Nanobody substitutions against a Pelagerythrobacter response regulator

A histidine on one of the target's helices was the landmark of this site: in the starting model, both a framework leucine and a CDR2 tyrosine of the nanobody rested against it. The target was a response regulator transcription factor from Pelagerythrobacter, possibly just one domain of it, and the binder was a 117-residue VHH. All the structures and binding changes here came from computation, and none was observed in an experiment.

Target sequence: MDGAETFHVVEPDVRQRAAIARLALAAGHHAEVYASLGELGEYCPAGGLALVRCDGAGNIGGAIAVLRNKAIGLPVIATAPEPDVGQVVRAIRAGALDFLALPASENSFHELLGRLGDEAGEHLAAQRRLIEARKRVGTLTRREREVLDWLTRGQSNKAIAQTLRISPRTVEIHRANMMAKLGARHPAEAVRIRLDADG

Starting nanobody: QVQLQESGGGLVQAGGSLRLSCAASGSISPSYRMGWYRQAPGKQRELVAVIVKEVTYDADSVKGRFTISRDNAKNTVYLQMDSLRPEDTAVYYCNAREGILGGGNYWGQGTQVTVSS

Computed backbone of the complex, before any changes:
């Protein structure tokens, strides 16, 4: 890995969009630019960070929801001109990882990069766990998934068998296959993977 | 794992120079973001300079006076500090990060720089 990341810059103002892209490039990273969140959603990038223009109350929460609905798991950094403390706090509470005041400078951009390491790493690790868990759960048959779902609710094999109207031995077979497909050696690991898949 | 050891700090008169070194005791590729930070008493830690491969950045407060560099053969990063001012007095920390979206994040223990007026 060469340490470079892609910054997805969502900014309606052409000059600000170009300025932010230039900062990312000068710092040794990549930039993709978008006039709107809709444009980013159509492109549907799989990796990087999103820098999303946030004007007015509540804007960034809607943006994060749009990205989540399109399964775009990018960390979001909110941007705005001359933000007050309330705007910054609302953005963070809505799920933004951080905030970048506009216009950005080389200094403010590099300060942002310094802050991102820990928080962005945790966000990315959480998103990778979610994606991997969903992939693994997606390999299960319908019956294996049903057994996992009831196991997650704390049901015994006997109770699961009664609920699904199959024999306890058949439940054991589905459970063994489910555990193997999930790579889980213990029921607790399988439950964790199922919960990680919910996000 | 990467361990970082800073050296080269000390007491210096205003206008003087110091060279800080940060030796890494693990594999550091040129793509690691290597940086120097400083923290004065009662203040938050602030970025001083960064190097990734051949690309460098110096904070506005030190631009033109401090130069970051690296020697990949010695696995060492340097901060050349010229035209020192009393405001530069701080503990200086070396930082190594494998990437900005995860990977290892390593800090040295710091070295004191004191600039007398």
């Amino acid at each position: 890995m060469d340490g470079a990341e892609t910054f997805h810059v969502v900014e309606p103002d052409v000059r600000q969009r170009a300025a932010i892209a230039r900062l990312a490039l000068a710092a040794g990273h990549h930039a993709e630019v978008y006039a709107s969140l809709g444009e980013l959603g159509e492109y549907c990038p799989a990796g990087g960070l999103a820098l999303v223009r946030c004007d007015g109350a509540g804007n960034i929460g809607g943006a994060i929801a749009v990205l989540r609905n399109k399964a775009i798991g990018l960390p979001v950094i909110a941007t705005a001109p001359e933000p007050d403390v309330g705007q910054v706090v609302r953005a963070i509470r809505a799920g933004a990882l951080d905030f970048l005041a506009l216009p950005a400078s080389e200094n403010s951009f590099h300060e942002l990069l310094g802050r991102l390491g820990d928080e962005a790493g945790e966000h990315l690790a959480a998103q990778r766990r979610l994606i991997e868990a969903r992939k693994r759960v997606g390999t299960l048959t319908r019956r294996e998934r049903e057994v996992l779902d009831w196991l997650t609710r704390g049901q015994s094999n006997k109770a699961i068998a009664q609920t699904l109207r199959i024999s306890p031995r058949t439940v054991e077979i589905h459970r063994a296959n489910m555990m193997a497909k999930l790579g889980a050696r213990h029921p607790a690991e399988a439950v964790r993977i199922r919960l990680d898949a919910d996000g | 794992q990467v361990q970082l050891q800073e050296s080269g700090g000390g007491l210096v008169q205003a206008g003087g120079s110091l060279r800080l070194s940060c030796a890494a005791s693990g594999s550091i590729s040129p793509s690691y973001r290597m940086g120097w930070y400083r923290q004065a008493p009662g203040k938050q830690r602030e970025l001083v300079a960064v190097i990734v491969k051949e690309v460098t950045y110096d904070a506005d407060s030190v631009k033109g006076r401090f130069t970051i560099s690296r020697d990949n053969a010695k696995n060492t990063v340097y901060l050349q500090m010229d035209s020192l001012r009393p405001e530069d007095t701080a503990v200086y920390y070396c930082n190594a990060r494998e990437g900005i979206l995860g990977g290892g994040n390593y800090w040295g223990q710091g070295t004191q720089v004191t600039v007398s007026s």

Numbering is sequential along each chain, without an antibody scheme. Every substitution was in the nanobody, and each variant was built on and compared with the working design, meaning the best one up to that point.

Variant 1. V55W+R97K. V55 in CDR2 only grazed target A26, while R97 in CDR3 hydrogen-bonded to the backbone of target L113 and G114 and lay against G114 and G117. What happened to predicted binding was that it fell sharply. The model found no convincing placement for the nanobody. Tryptophan may have been too bulky, or lysine may have failed to replace arginine's hydrogen bonds, and this pair could not separate the two explanations.

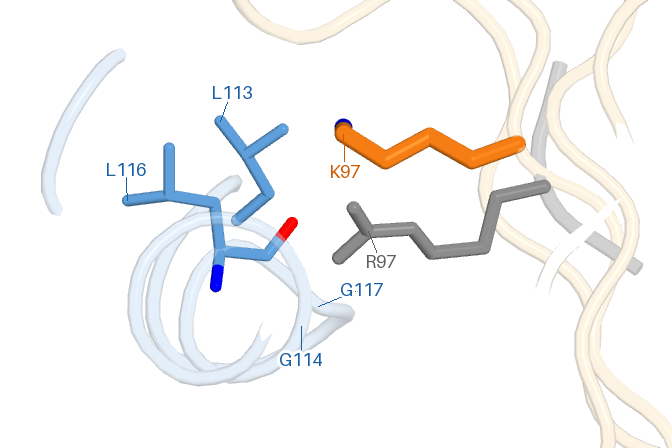
R97K beside target L113, G114, L116 and G117, with the old side chain in gray, the new one in orange and target residues in blue. These views use one predicted model apiece and draw its polar contacts as dashes; some don't hold up in repeat predictions, and the text doesn't count them.

Variant 2. R33Q+L101R. R33 in CDR1 made glancing contact with target H110, L113 and G114, and L101 in CDR3 sat against target E5, G48 and L49. Here was the call: predicted binding was far down. No reliable complex emerged. Although E5 is acidic, a charged arginine was plausibly a poor match for the greasy L49 next to it. The loss of R33 could also have contributed.

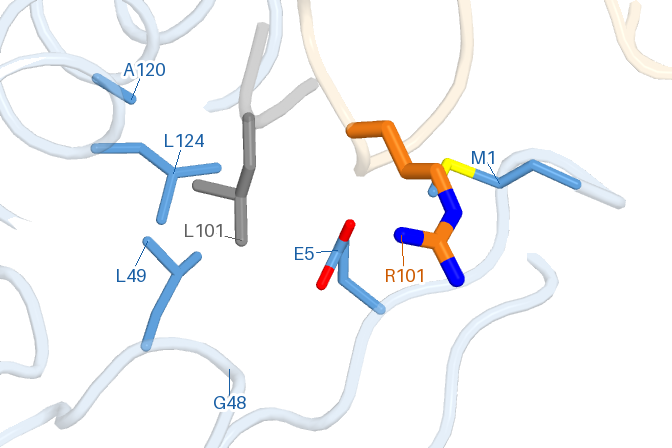
L101R overlaid on the earlier pose, near target E5, G48, L49 and L124.

Variant 3. R33V+Y57R. R33 again started from light contact with target H110, L113 and G114. Y57 in CDR2 rested on target E106, N107 and H110 and hydrogen-bonded to N107, including its backbone. Against the target, this variant was predicted to perform much worse than the working design, and its binding mode was uncertain. Arginine might have paired with E106, but it probably could not replace a ring lying on the helix. R33 was gone too, so the blame stayed ambiguous.

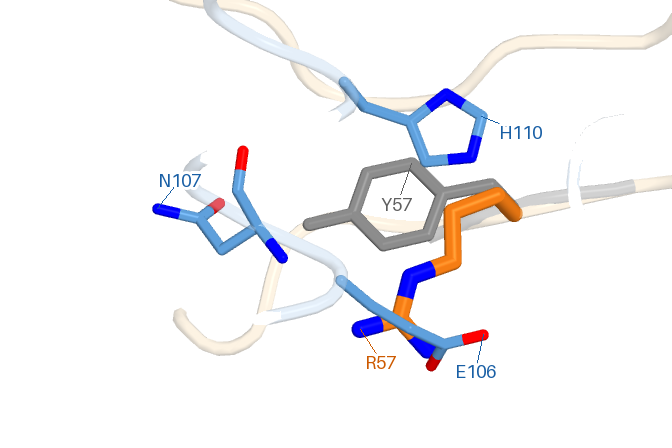
Y57R overlaid on the earlier pose, with target E106, N107 and H110.

Variant 4. I100D+L101S. In CDR3, I100 contacted target E5, F7 and H29, and L101 contacted target E5, G48 and L49. Bottom line: much poorer predicted binding, with no trustworthy pose. Two hydrophobic side chains had become small polar ones. That likely gave up buried surface, and the aspartate also risked repulsion from the target's E5.

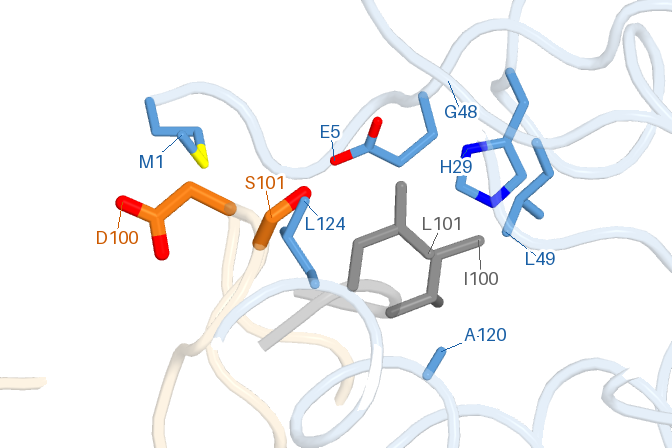
I100D+L101S overlaid on the earlier pose, near target E5, H29, G48 and L49.

Variant 5. V52F+I100Y. V52 in CDR2 had no consistent contact with the target, and I100 lay against target E5, F7 and H29. What happened to predicted binding was that it went up. F52 covered target G3, A4, G28 and H29. Y100 contacted target E5, H29, L113 and L116 and hydrogen-bonded to H29. Elsewhere, nanobody V55 picked up target A27, and L101 picked up target P75. Glycine and alanine leave a shallow surface that a flat ring can cover, which may explain the fit of F52, although this pair did not isolate either substitution. Both were carried forward.

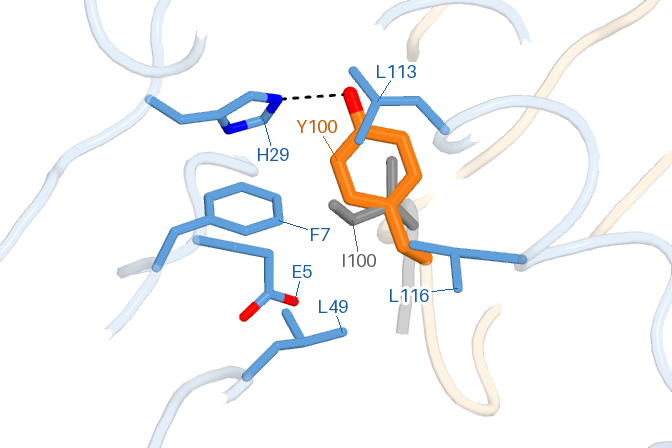
I100Y among target E5, F7, H29, L113 and L116.

Variant 6. Y57Q. The tyrosine still lay on target E106, N107 and H110, with a hydrogen bond to N107. The call on this one was that predicted binding was down by a wide margin. The model could no longer settle on a complex. Glutamine can form hydrogen bonds but has no broad aromatic face, so this single change suggested that the ring's shape and reach mattered. It also fitted the earlier result with arginine here.

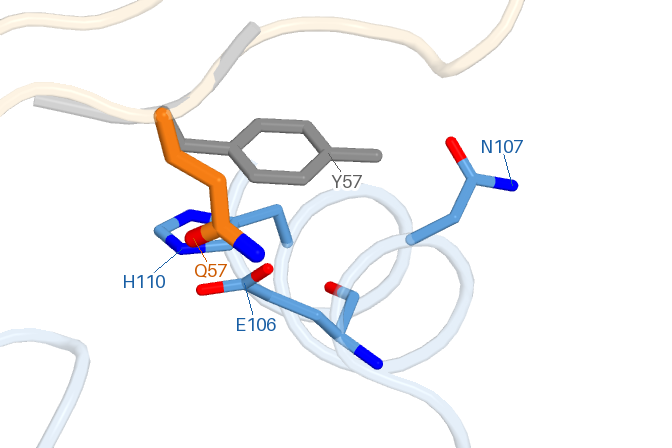
Y57Q overlaid on the earlier pose, next to target E106, N107 and H110.

Variant 7. S31Y. This CDR1 serine touched target D2, near the start of the target chain. The variant was predicted to perform far worse than the working design, and no dependable pose came out. A tyrosine may have crowded the target's N-terminus or disturbed CDR1 itself, but the modest contact made by serine did not explain so large a drop.

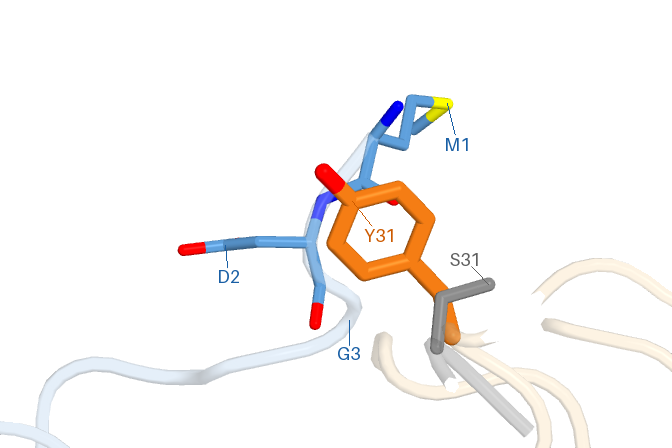
S31Y overlaid on the earlier pose, beside target M1, D2 and G3.

Variant 8. R97Y+Y100T. R97 hydrogen-bonded to the backbone of target G114 and touched G117. Y100 lay against target E5, H29, L113 and L116, with its hydrogen bond to H29. Bottom line: a large loss in predicted binding. The placement became unreliable. A rigid tyrosine seemed ill suited to reaching backbone carbonyls as a flexible, positive side chain does, and threonine was probably too small and polar for the space at 100. Either could have been enough.

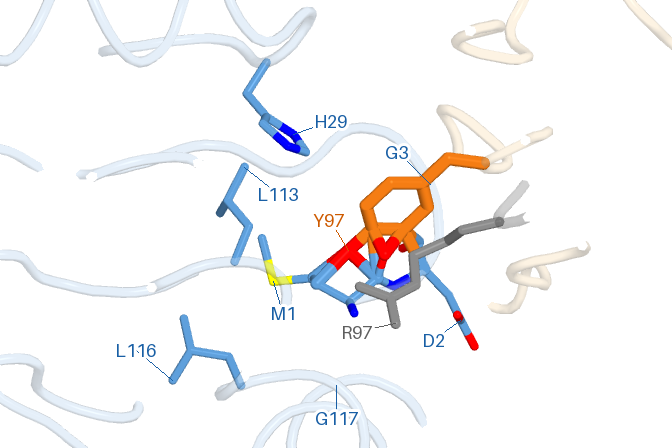
R97Y shown with target H29, L113, L116 and G117.

Variant 9. L101I+G102S. L101 now rested on target L49, P75 and L124, while its CDR3 neighbor G102 barely reached L124. Predicted binding went up with this pair. I101 kept those partners, added target A120, and formed a backbone-to-backbone hydrogen bond with target G121. S102 made no lasting contact. Isoleucine branches close to the backbone and serine is less flexible than glycine, so either might have steadied the loop against this hydrophobic patch. Both joined the working design.

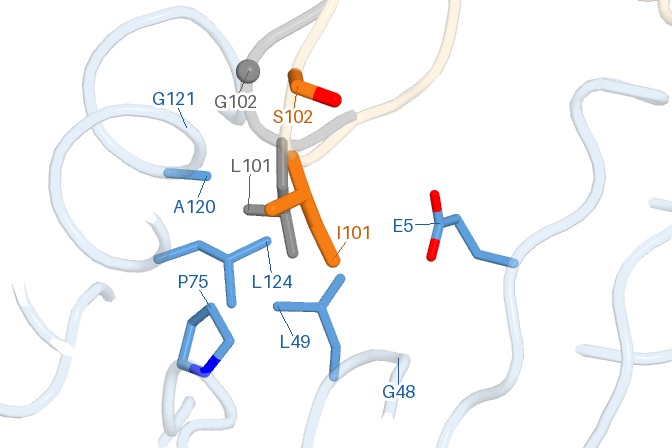
L101I+G102S near target L49, P75, A120, G121 and L124.

Variant 10. F52Q. The phenylalanine lay across target G3, A4, G28 and H29. Here the call was a steep fall in predicted binding, without a credible pose. A flexible polar amide was presumably a poor substitute for a flat hydrophobic face. The starting design had docked with valine here, though, so lost contacts may not have been the whole story.

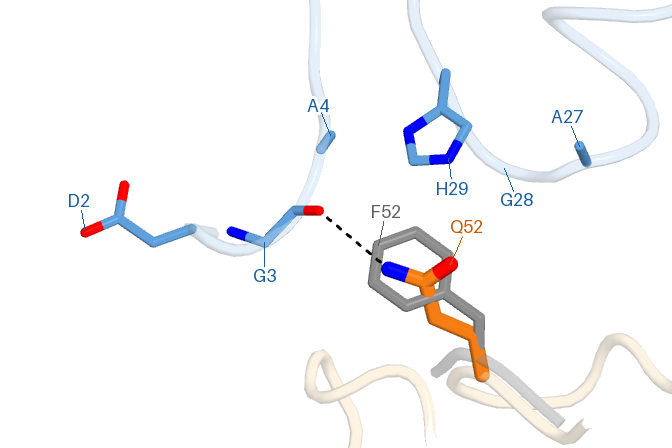
F52Q with target G3, A4, G28 and H29.

Variant 11. V55I+I101S. V55 touched target A27. I101 sat against target L49, P75, A120 and L124, and its backbone bonded to G121. Against the target, the variant was expected to do much worse than the working design. Its docking was unresolved. Serine could in principle keep the backbone bond but could not cover the hydrophobic patch, making it the likelier cause, as variant 4 also hinted. Crowding by the larger residue at 55 was not ruled out.

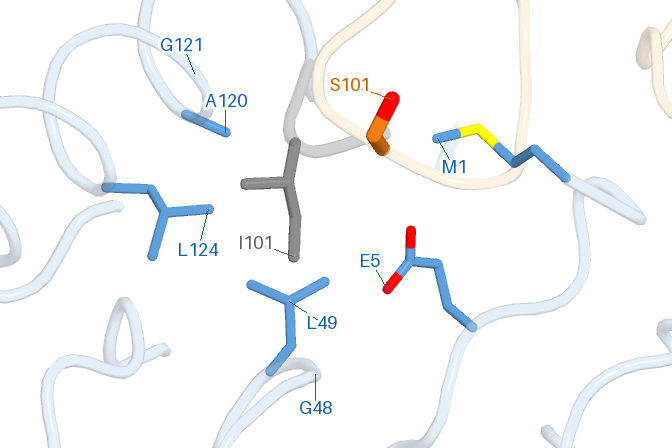
I101S overlaid on the earlier pose, near target L49, A120, G121 and L124.

Variant 12. R33K+Y100D. By this stage R33 hydrogen-bonded to the backbone of target H110. Y100 contacted target E5, H29, L113 and L116 and hydrogen-bonded to H29. Bottom line: far weaker predicted binding, and no well-defined complex. Aspartate would have put a negative charge near the target's E5 and leucines, an unfavorable setting on both counts. Lysine preserved the charge at 33, but whether it could stand in for arginine remained unknown.

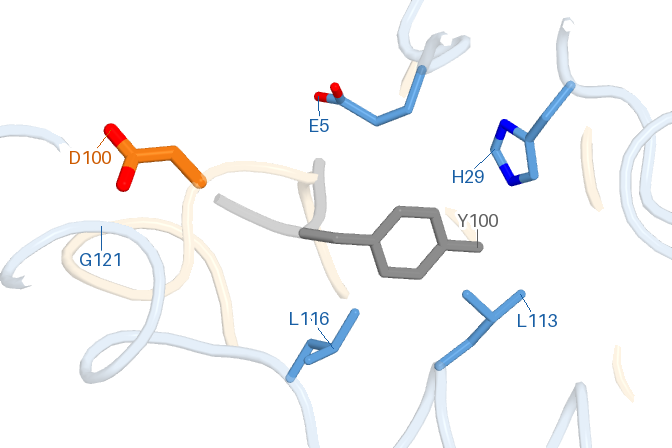
Y100D overlaid on the earlier pose, among target E5, H29, L113 and L116.

Variant 13. I101L+G103Y. I101 had its contacts with target L49, P75, A120 and L124 and its backbone bond to G121, while G103 in CDR3 just brushed target D118. What happened to predicted binding was that it dropped heavily. The model gave no pose worth interpreting. Leucine had been accommodated at 101 in earlier designs, so suspicion fell mainly on G103Y, which added bulk and removed a glycine the loop may have needed in order to turn.

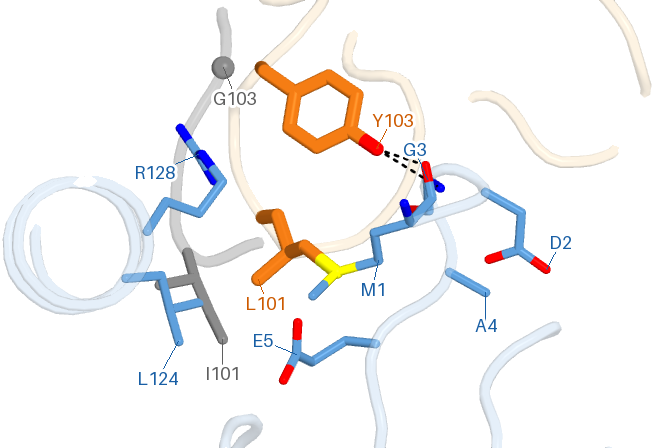
I101L+G103Y shown with target E5, L124 and R128.

Variant 14. R97K. The arginine was hydrogen-bonded to the backbone of target G114 and L116. Here was the call: predicted binding was up. K97 kept both bonds and also settled against G114, and nanobody R33 gained contact with target L113. Lysine's compact charged tip may have fitted these backbone carbonyls more snugly. The result pointed to V55W as the likelier problem in variant 1, although the surrounding sequence had changed since then. K97 was carried forward.

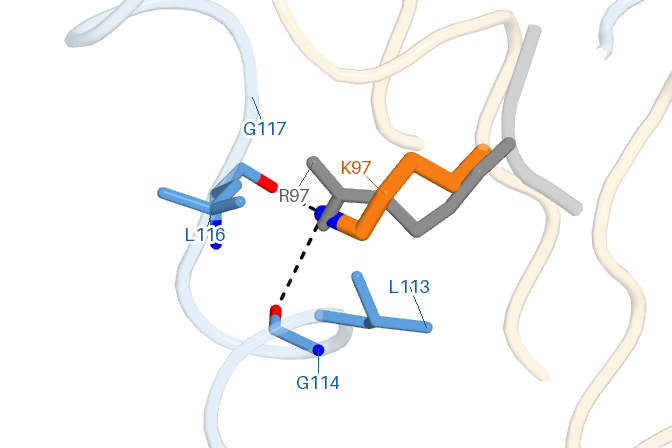
R97K next to target L113, G114, L116 and G117.

Variant 15. R33S+Y100F. R33 bonded to the backbone of target H110 and touched L113. Y100 lay against target E5, H29, L113 and L116, hydrogen-bonded to H29, and made a backbone-to-backbone bond with G117. This variant was predicted to perform far below the working design. The nanobody shifted on the target, and S33 made no consistent contact. F100 kept H29, L113 and L116 but lost E5 and both hydrogen bonds. Serine was probably too short to do the job of R33, though its effect could not be separated from removal of the tyrosine hydroxyl.

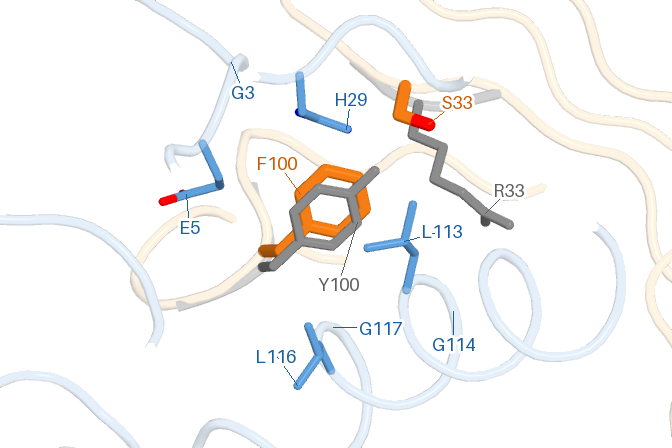
R33S+Y100F with target E5, H29, L113, L116 and G117.

Variant 16. Y100I. The tyrosine again started against target E5, H29, L113 and L116, with bonds to H29 and the G117 backbone. Bottom line: predicted binding was about unchanged. I100 lost the hydrogen bond to H29 but kept the other contacts and added target F7. Nanobody I101 gained contact with target A120, while K97 lost its bond to G114. Hydrophobic filling therefore seemed to matter more than the hydroxyl. In hindsight, that favored V52F as the source of the gain in variant 5 and R33S as the main liability in variant 15. The working design kept Y100.

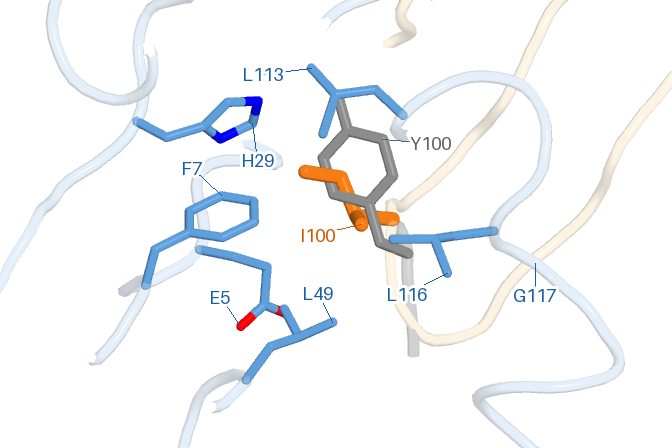
Y100I among target E5, F7, H29, L113, L116 and G117.

The best design overall was variant 14, carrying V52F+R97K+I100Y+L101I+G102S. It was predicted to bind far better than the starting nanobody, and its interface was modelled with confidence.

Final nanobody: QVQLQESGGGLVQAGGSLRLSCAASGSISPSYRMGWYRQAPGKQRELVAVIFKEVTYDADSVKGRFTISRDNAKNTVYLQMDSLRPEDTAVYYCNAKEGYISGGNYWGQGTQVTVSS

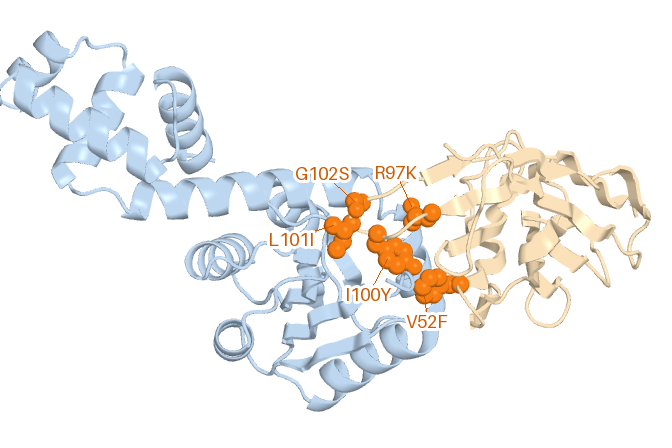
The whole final complex, with the target in pale blue, the nanobody in pale orange and the side chains that differ from the start as orange spheres.

For this target, the predictions favored aromatic rings in CDR2: F52 over the target's G3, A4, G28 and H29, and Y57 on its helix at E106, N107 and H110. In CDR3, they favored a sizeable hydrophobic residue at 100, either tyrosine or isoleucine, against target H29, L113 and L116. They also favored an aliphatic residue at 101 against target L49 and L124, best as isoleucine alongside S102. Long positive side chains suited the target's exposed backbone, with lysine preferred at 97 for G114 and L116, and arginine retained at 33 for H110. Nanobody L47 on target H110, V55 on A27 and a salt bridge from K53 to D2 completed the modelled interface.

The clearest things to avoid, according to the predictions, were glutamine at nanobody position 52 or 57 and tyrosine at 31, each tested alone. Small polar or charged residues at 100 and 101, replacements for R33, extra bulk at 55 and tyrosine at 97 or 103 also looked unfavorable, but those warnings were less certain because each came from paired substitutions.